# Side-chain replacements in a nanobody against a Lactuca response regulatory domain

An arginine on a helix, between a tyrosine and a methionine, was the landmark of the site on the target, a response regulatory domain-containing protein from Lactuca. All structures and binding outcomes described here were computed, and none was measured.

Target sequence: MTRLRAVVVDDQRGQLMYASRMLRTSSFEVIAAVESGEAALDFLGLTGENDVKVDVDLILTDHDMTGISGYELLLELKKSELSNVPVVILSADANEERVKKCMDGGALMFLEKPLQAKDVANVYNAIVE

Starting nanobody: QVQLQESGGGLVQAGGSLRLSCKASGIILSLILTTWYRQAPGKERELVALIDPKGETETVDSVKGRFTISRDNVQNTVYLEMNNLKPEDTAVYYCNAADFEELENYWGQGTQVTVSS

This is the structural model for those sequences.
Amino acid sequence: MTRLRAVVVDDQRGQLMYASRMLRTSSFEVIAAVESGEAALDFLGLTGENDVKVDVDLILTDHDMTGISGYELLLELKKSELSNVPVVILSADANEERVKKCMDGGALMFLEKPLQAKDVANVYNAIVE
Amino acid sequence: QVQLQESGGGLVQAGGSLRLSCKASGIILSLILTTWYRQAPGKERELVALIDPKGETETVDSVKGRFTISRDNVQNTVYLEMNNLKPEDTAVYYCNAADFEELENYWGQGTQVTVSS
Repeated sequence: MTRLRAVVVDDQRGQLMYASRMLRTSSFEVIAAVESGEAALDFLGLTGENDVKVDVDLILTDHDMTGISGYELLLELKKSELSNVPVVILSADANEERVKKCMDGGALMFLEKPLQAKDVANVYNAIVE
Repeated sequence: QVQLQESGGGLVQAGGSLRLSCKASGIILSLILTTWYRQAPGKERELVALIDPKGETETVDSVKGRFTISRDNVQNTVYLEMNNLKPEDTAVYYCNAADFEELENYWGQGTQVTVSS
């Protein structure tokens, strides 16, 4: 099984820690775990300050963050060179309007916290198929 | 059948200590990610600590230095050692086992911890 390269974004350290460990324990390599959407854009070379290309297979982001939200991060990614990189939104609040908005914005999936073993498998399979 | 049984909860005064146990049958905890969560009334379940198959551990900032997670592979049991307990630690504590082979998350029934001032 090929390990995929993931960036995890969540402004709460405990949530970031758990999601990262779930991915690493299964089928992903977590190449960055960052605490803001802005830090994610910087790591990915999308802020103009860092021109290093980063190979990434998944961006897993919380929705409700200080600064830019997971939705806003999704939209920025879809306007960028990384528009084909899957983005998965992970949220404690999965109301229908929010889910539809994120899916219409191009998210691969919208998942409800806490991240489960089957969620990780579903994300992996959606990327490699 | 997979079962997780938490034990070791109870009533303790602030500053006291408890050790929680999560004993598993039907799965091998040294092969999976085991997590302690807690839930106070009217609040969402929150992560407390985790231990992965390699034995690497993490604890959340609010309990760092006070709580320690560990695993006994022979007894197939994960522990949560809780020291210097505070009233805000009052909650039902749950263990969770994330099984990536069976694609299941298993939960125990929980054990109540009550810290009085």

Both chains were numbered sequentially, without an antibody numbering scheme. The site comprised that helix, bearing Y18, R21, M22 and T25, and a second stretch from L115 to A121. Each candidate was made from, and compared with, the best design at that point, termed the parent.

## CDR1 and CDR3 against the target helices

With T35L in CDR1, binding was predicted to be poorer. Both threonine and leucine lay against target Y18, but other contacts lapsed: binder L33 with target M22, binder P53 with target T25, and the salt bridge from binder E56 to target R21. The larger side chain may have shifted the fit.

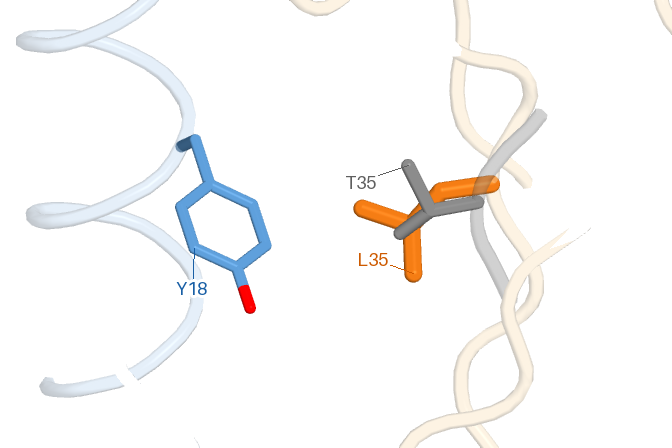
T35L beside target Y18, with the old side chain gray, the new one orange and the target blue. Dashes in these pictures mark polar contacts in a single prediction; a bond that most other predictions lack is treated as absent in the text.

The L33I+L103F candidate was set aside, with much weaker predicted binding. In CDR1, I33 kept the leucine's contacts with target R21 and M22 and added Y18. In CDR3, F103 still met target K118 and A121. Binder P53 left target T25, but the contacts did not explain so large a decline.

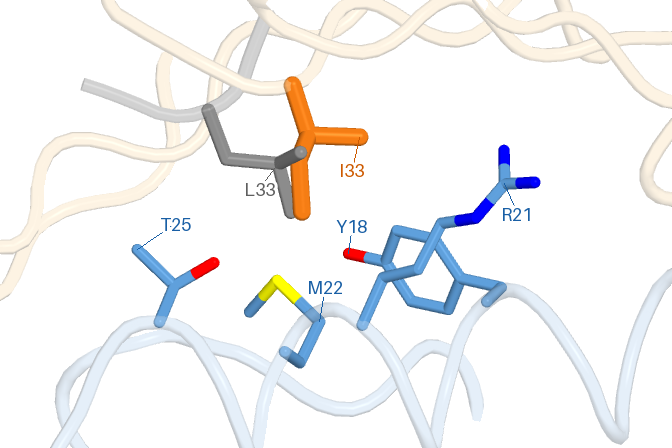
L33I with target Y18, R21, M22 and T25.

When F100L was introduced into CDR3, predicted affinity fell. Leucine reached the same target residues as phenylalanine: M22, T25, S26, A117 and V120. The broad aromatic ring probably filled this largely nonpolar patch more completely.

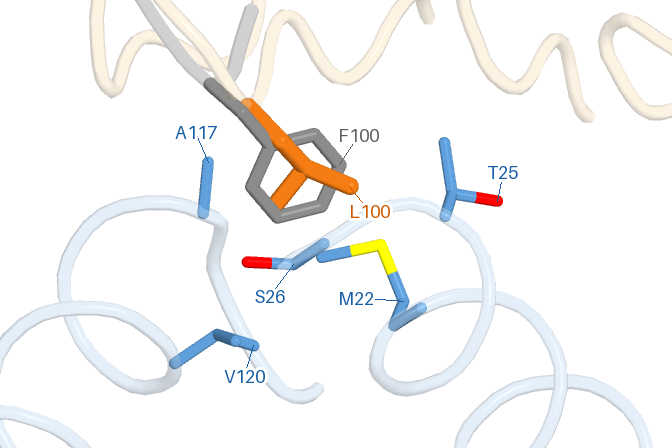
F100L with target M22, T25, S26, A117 and V120.

The binder with E102R+N105H outbound the parent in the prediction and took its place. Position 102 made no lasting target contact as either residue. H105, like the asparagine, rested against target Q116 and hydrogen-bonded to the A117 backbone. With these contacts unchanged, the gain had no evident cause and could not be assigned to either replacement.

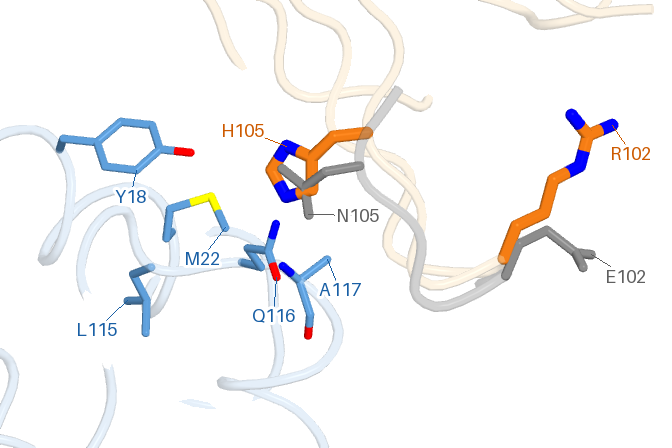
N105H and E102R with target Y18, M22, L115, Q116 and A117.

## CDR2 and the target arginine

L50E was a large loss for predicted binding. Leucine had lain against target R21, whereas the glutamate candidate yielded no reliable complex. Arginine has a hydrocarbon stem as well as a charged tip, and binder D52, E56 and E58 already paired with the tip. Position 50 therefore seemed to need a nonpolar side chain.

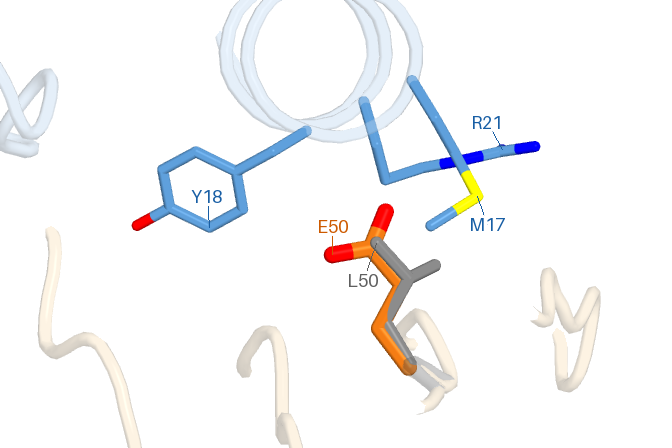
L50E, laid onto the parent's pose, with target M17, Y18 and R21.

The modelled binding of the E58D candidate surpassed that of the parent, and it was carried forward. Glutamate had touched target M17 and formed salt bridges with R21 and R24; aspartate retained only M17 and R21. The shorter side chain may have held its charge by R21 at a smaller cost in flexibility.

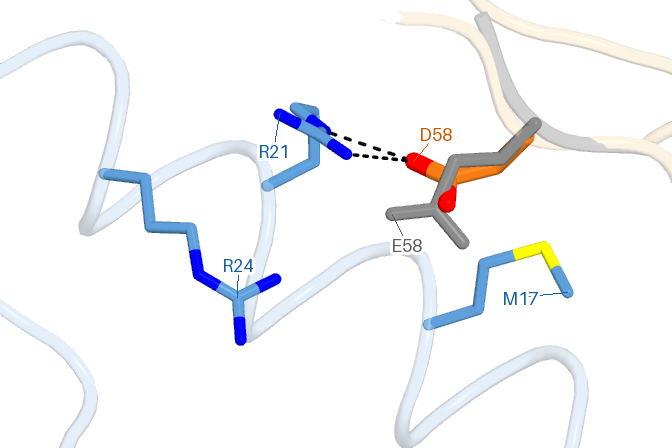
E58D with target M17, R21 and R24.

## CDR3 and the adjoining CDR1 surface

With D99N+F100R, binding was expected to be far poorer. Binder D99 had only grazed target A117, while F100 had occupied the patch between M22 and V120. The candidate could not be placed with confidence. A charged arginine plausibly suited that patch badly, although D99N may have contributed.

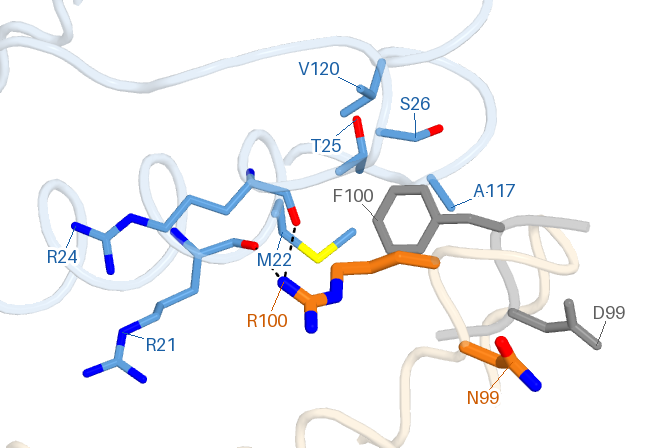
F100R and D99N with target R21, M22, T25, A117 and V120.

The T35L+A98V candidate showed better predicted binding and became the parent. Binder T35 and A98 had by then been only marginally in contact with target Y18 and M22, respectively; L35 and V98 settled against them, presumably filling spare room with nonpolar bulk. T35L alone had been unfavorable in the starting design, so its effect may have depended on V98 or on the intervening replacements. A98V was not tested alone.

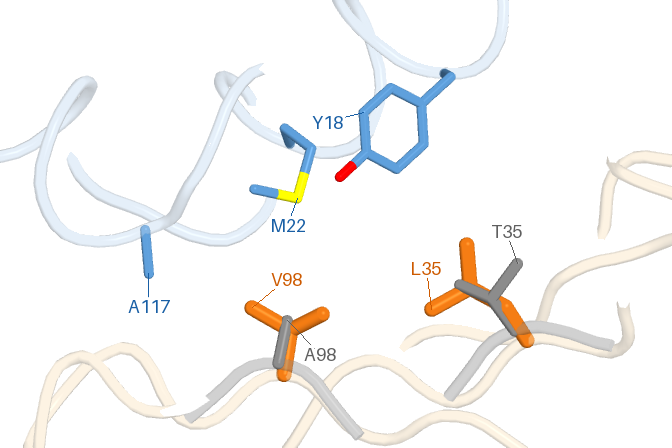
A98V and T35L with target Y18, M22 and A117.

When F100L+H105Y was introduced, predicted affinity dropped steeply. L100 again reached the same target residues as phenylalanine. Y105 only brushed target Q116 and lacked the histidine's hydrogen bond to the A117 backbone. That loss probably compounded the penalty seen earlier for F100L alone.

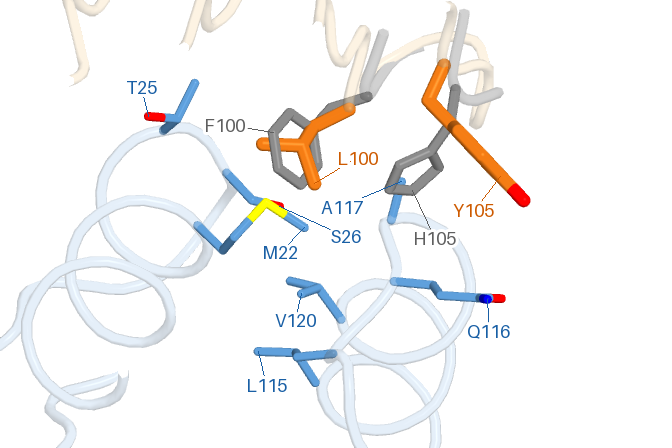
F100L and H105Y with target M22, T25, Q116, A117 and V120.

## The acidic residues of CDR2 and CDR3

The binder with E56Y roughly matched the parent in computed binding and was not adopted. Tyrosine lay against target R21 where glutamate had formed a salt bridge, and the bridge from binder D58 also disappeared. The ring's contact may have compensated, together with new contacts from binder L47 to target Y18 and binder L50 to target M17.

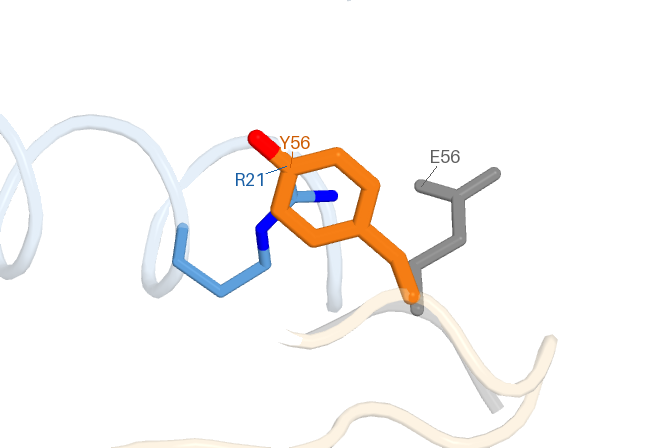
E56Y with target R21.

D99R was a loss for predicted binding. Aspartate had scarcely reached target A117, and arginine found no steady partner, so direct contacts offered little explanation. The charge reversal may have altered the shape of CDR3 or been unfavorable near a site containing R21 and K118.

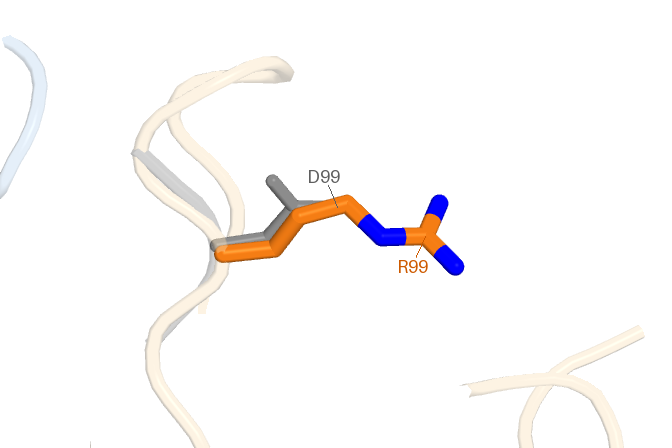
D99R, with no target residue close enough to be drawn.

## Nonpolar contacts of CDR2 and CDR3

The modelled binding of the F100I+L103S candidate fell far below that of the parent. I100 kept the phenylalanine's partners but, like leucine, offered less surface. L103 had spanned target A117, K118 and A121, whereas the small, polar serine reached only K118. Both replacements plausibly thinned the hydrophobic contact.

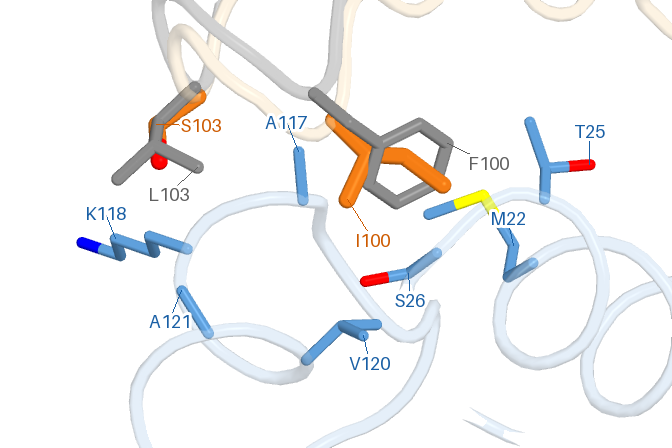
F100I and L103S with target M22, T25, A117, K118, V120 and A121.

With L50D+F100S, binding was likely to be much poorer. No dependable binding mode emerged once the leucine against target R21 and the ring between target M22 and V120 were both removed. The result agreed with earlier candidates at each position, without separating the two effects.

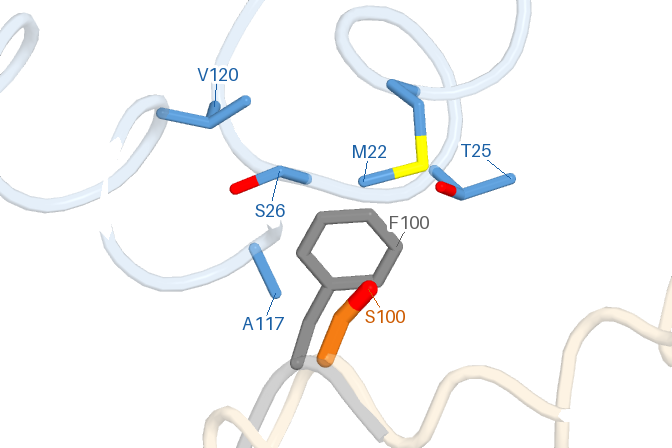
F100S with target M22, T25, S26, A117 and V120.

The V98F+H105M candidate was rejected, its predicted binding being far weaker and its placement uncertain. Phenylalanine may have been too large for the space that V98 occupied beside target M22. Methionine also lacked the polar side chain of H105, which had met target Q116 and hydrogen-bonded to the A117 backbone. Either could have been responsible.

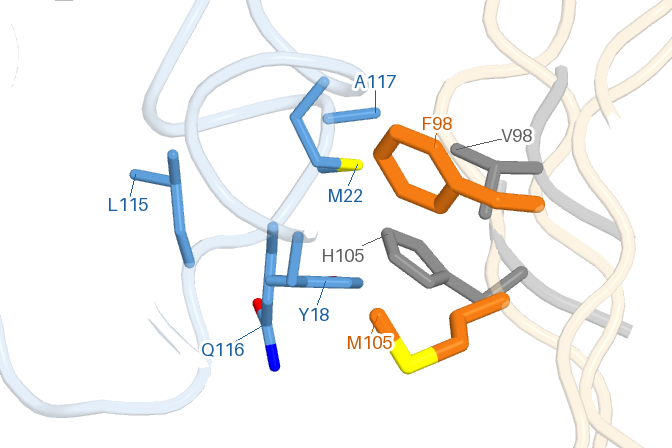
H105M and V98F with target Y18, M22, Q116 and A117.

When L50Q+L103W was introduced, predicted affinity fell sharply, and no convincing complex formed. Glutamine put a polar group where leucine had met target R21, while tryptophan may have crowded the surface at A117, K118 and A121. If position 50 contributed, the neutral glutamine suggested that its problem extended beyond negative charge.

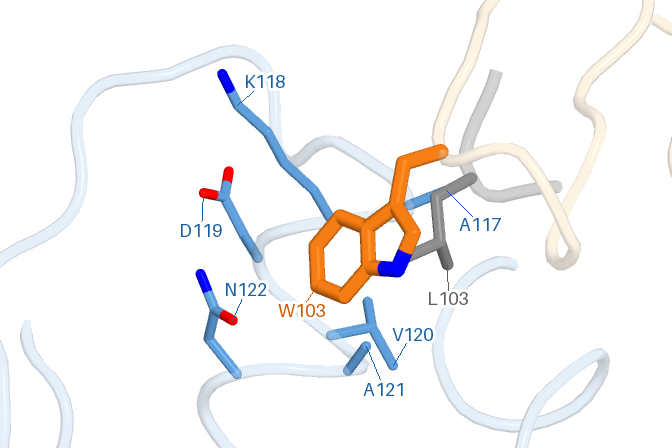
L103W, laid onto the parent's pose, with target A117, K118 and A121.

## The resulting interface

The best design carried T35L+E58D+A98V+E102R+N105H. Its interface was modelled with confidence, and it was predicted to bind far better than the starting nanobody.

Final nanobody: QVQLQESGGGLVQAGGSLRLSCKASGIILSLILTLWYRQAPGKERELVALIDPKGETDTVDSVKGRFTISRDNVQNTVYLEMNNLKPEDTAVYYCNAVDFERLEHYWGQGTQVTVSS

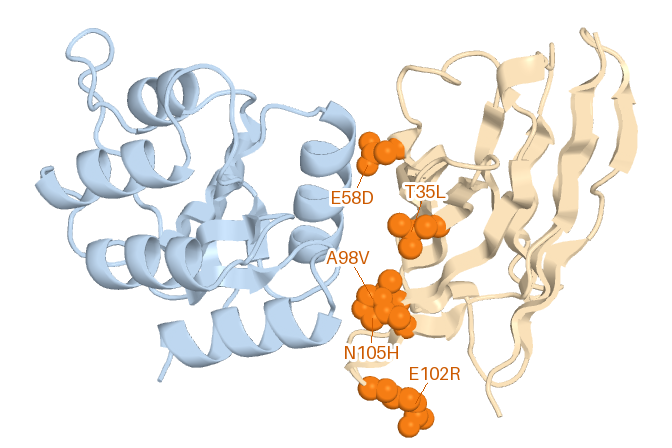
The whole final complex, with the target pale blue, the binder pale orange and the side chains that differ from the start as orange spheres.

Around target R21, the predictions favored nonpolar contact from binder L33 and L50, with salt bridges from D52, E56 and D58. Aspartate was preferred to glutamate at position 58, and position 56 tolerated tyrosine. Nearby, binder P53 met target T25, and framework D61 paired with target R13, although binder K64 also lay close to that like charge.

Across the nonpolar surface, the predictions favored phenylalanine at binder position 100, between target M22 and V120, and leucine at 103, against A117, K118 and A121. L35 and V98 were favored as a pair against target Y18 and M22. Position 105 appeared to need a hydrogen bond to the target A117 backbone, which asparagine and histidine both supplied.

The predictions argued against polar residues at binder position 50, any tested substitute for F100, and arginine at 99. Larger rings at 98, 103 and 105, serine at 103, methionine at 105 and isoleucine at 33 also appeared best avoided, though each was tested only alongside another replacement.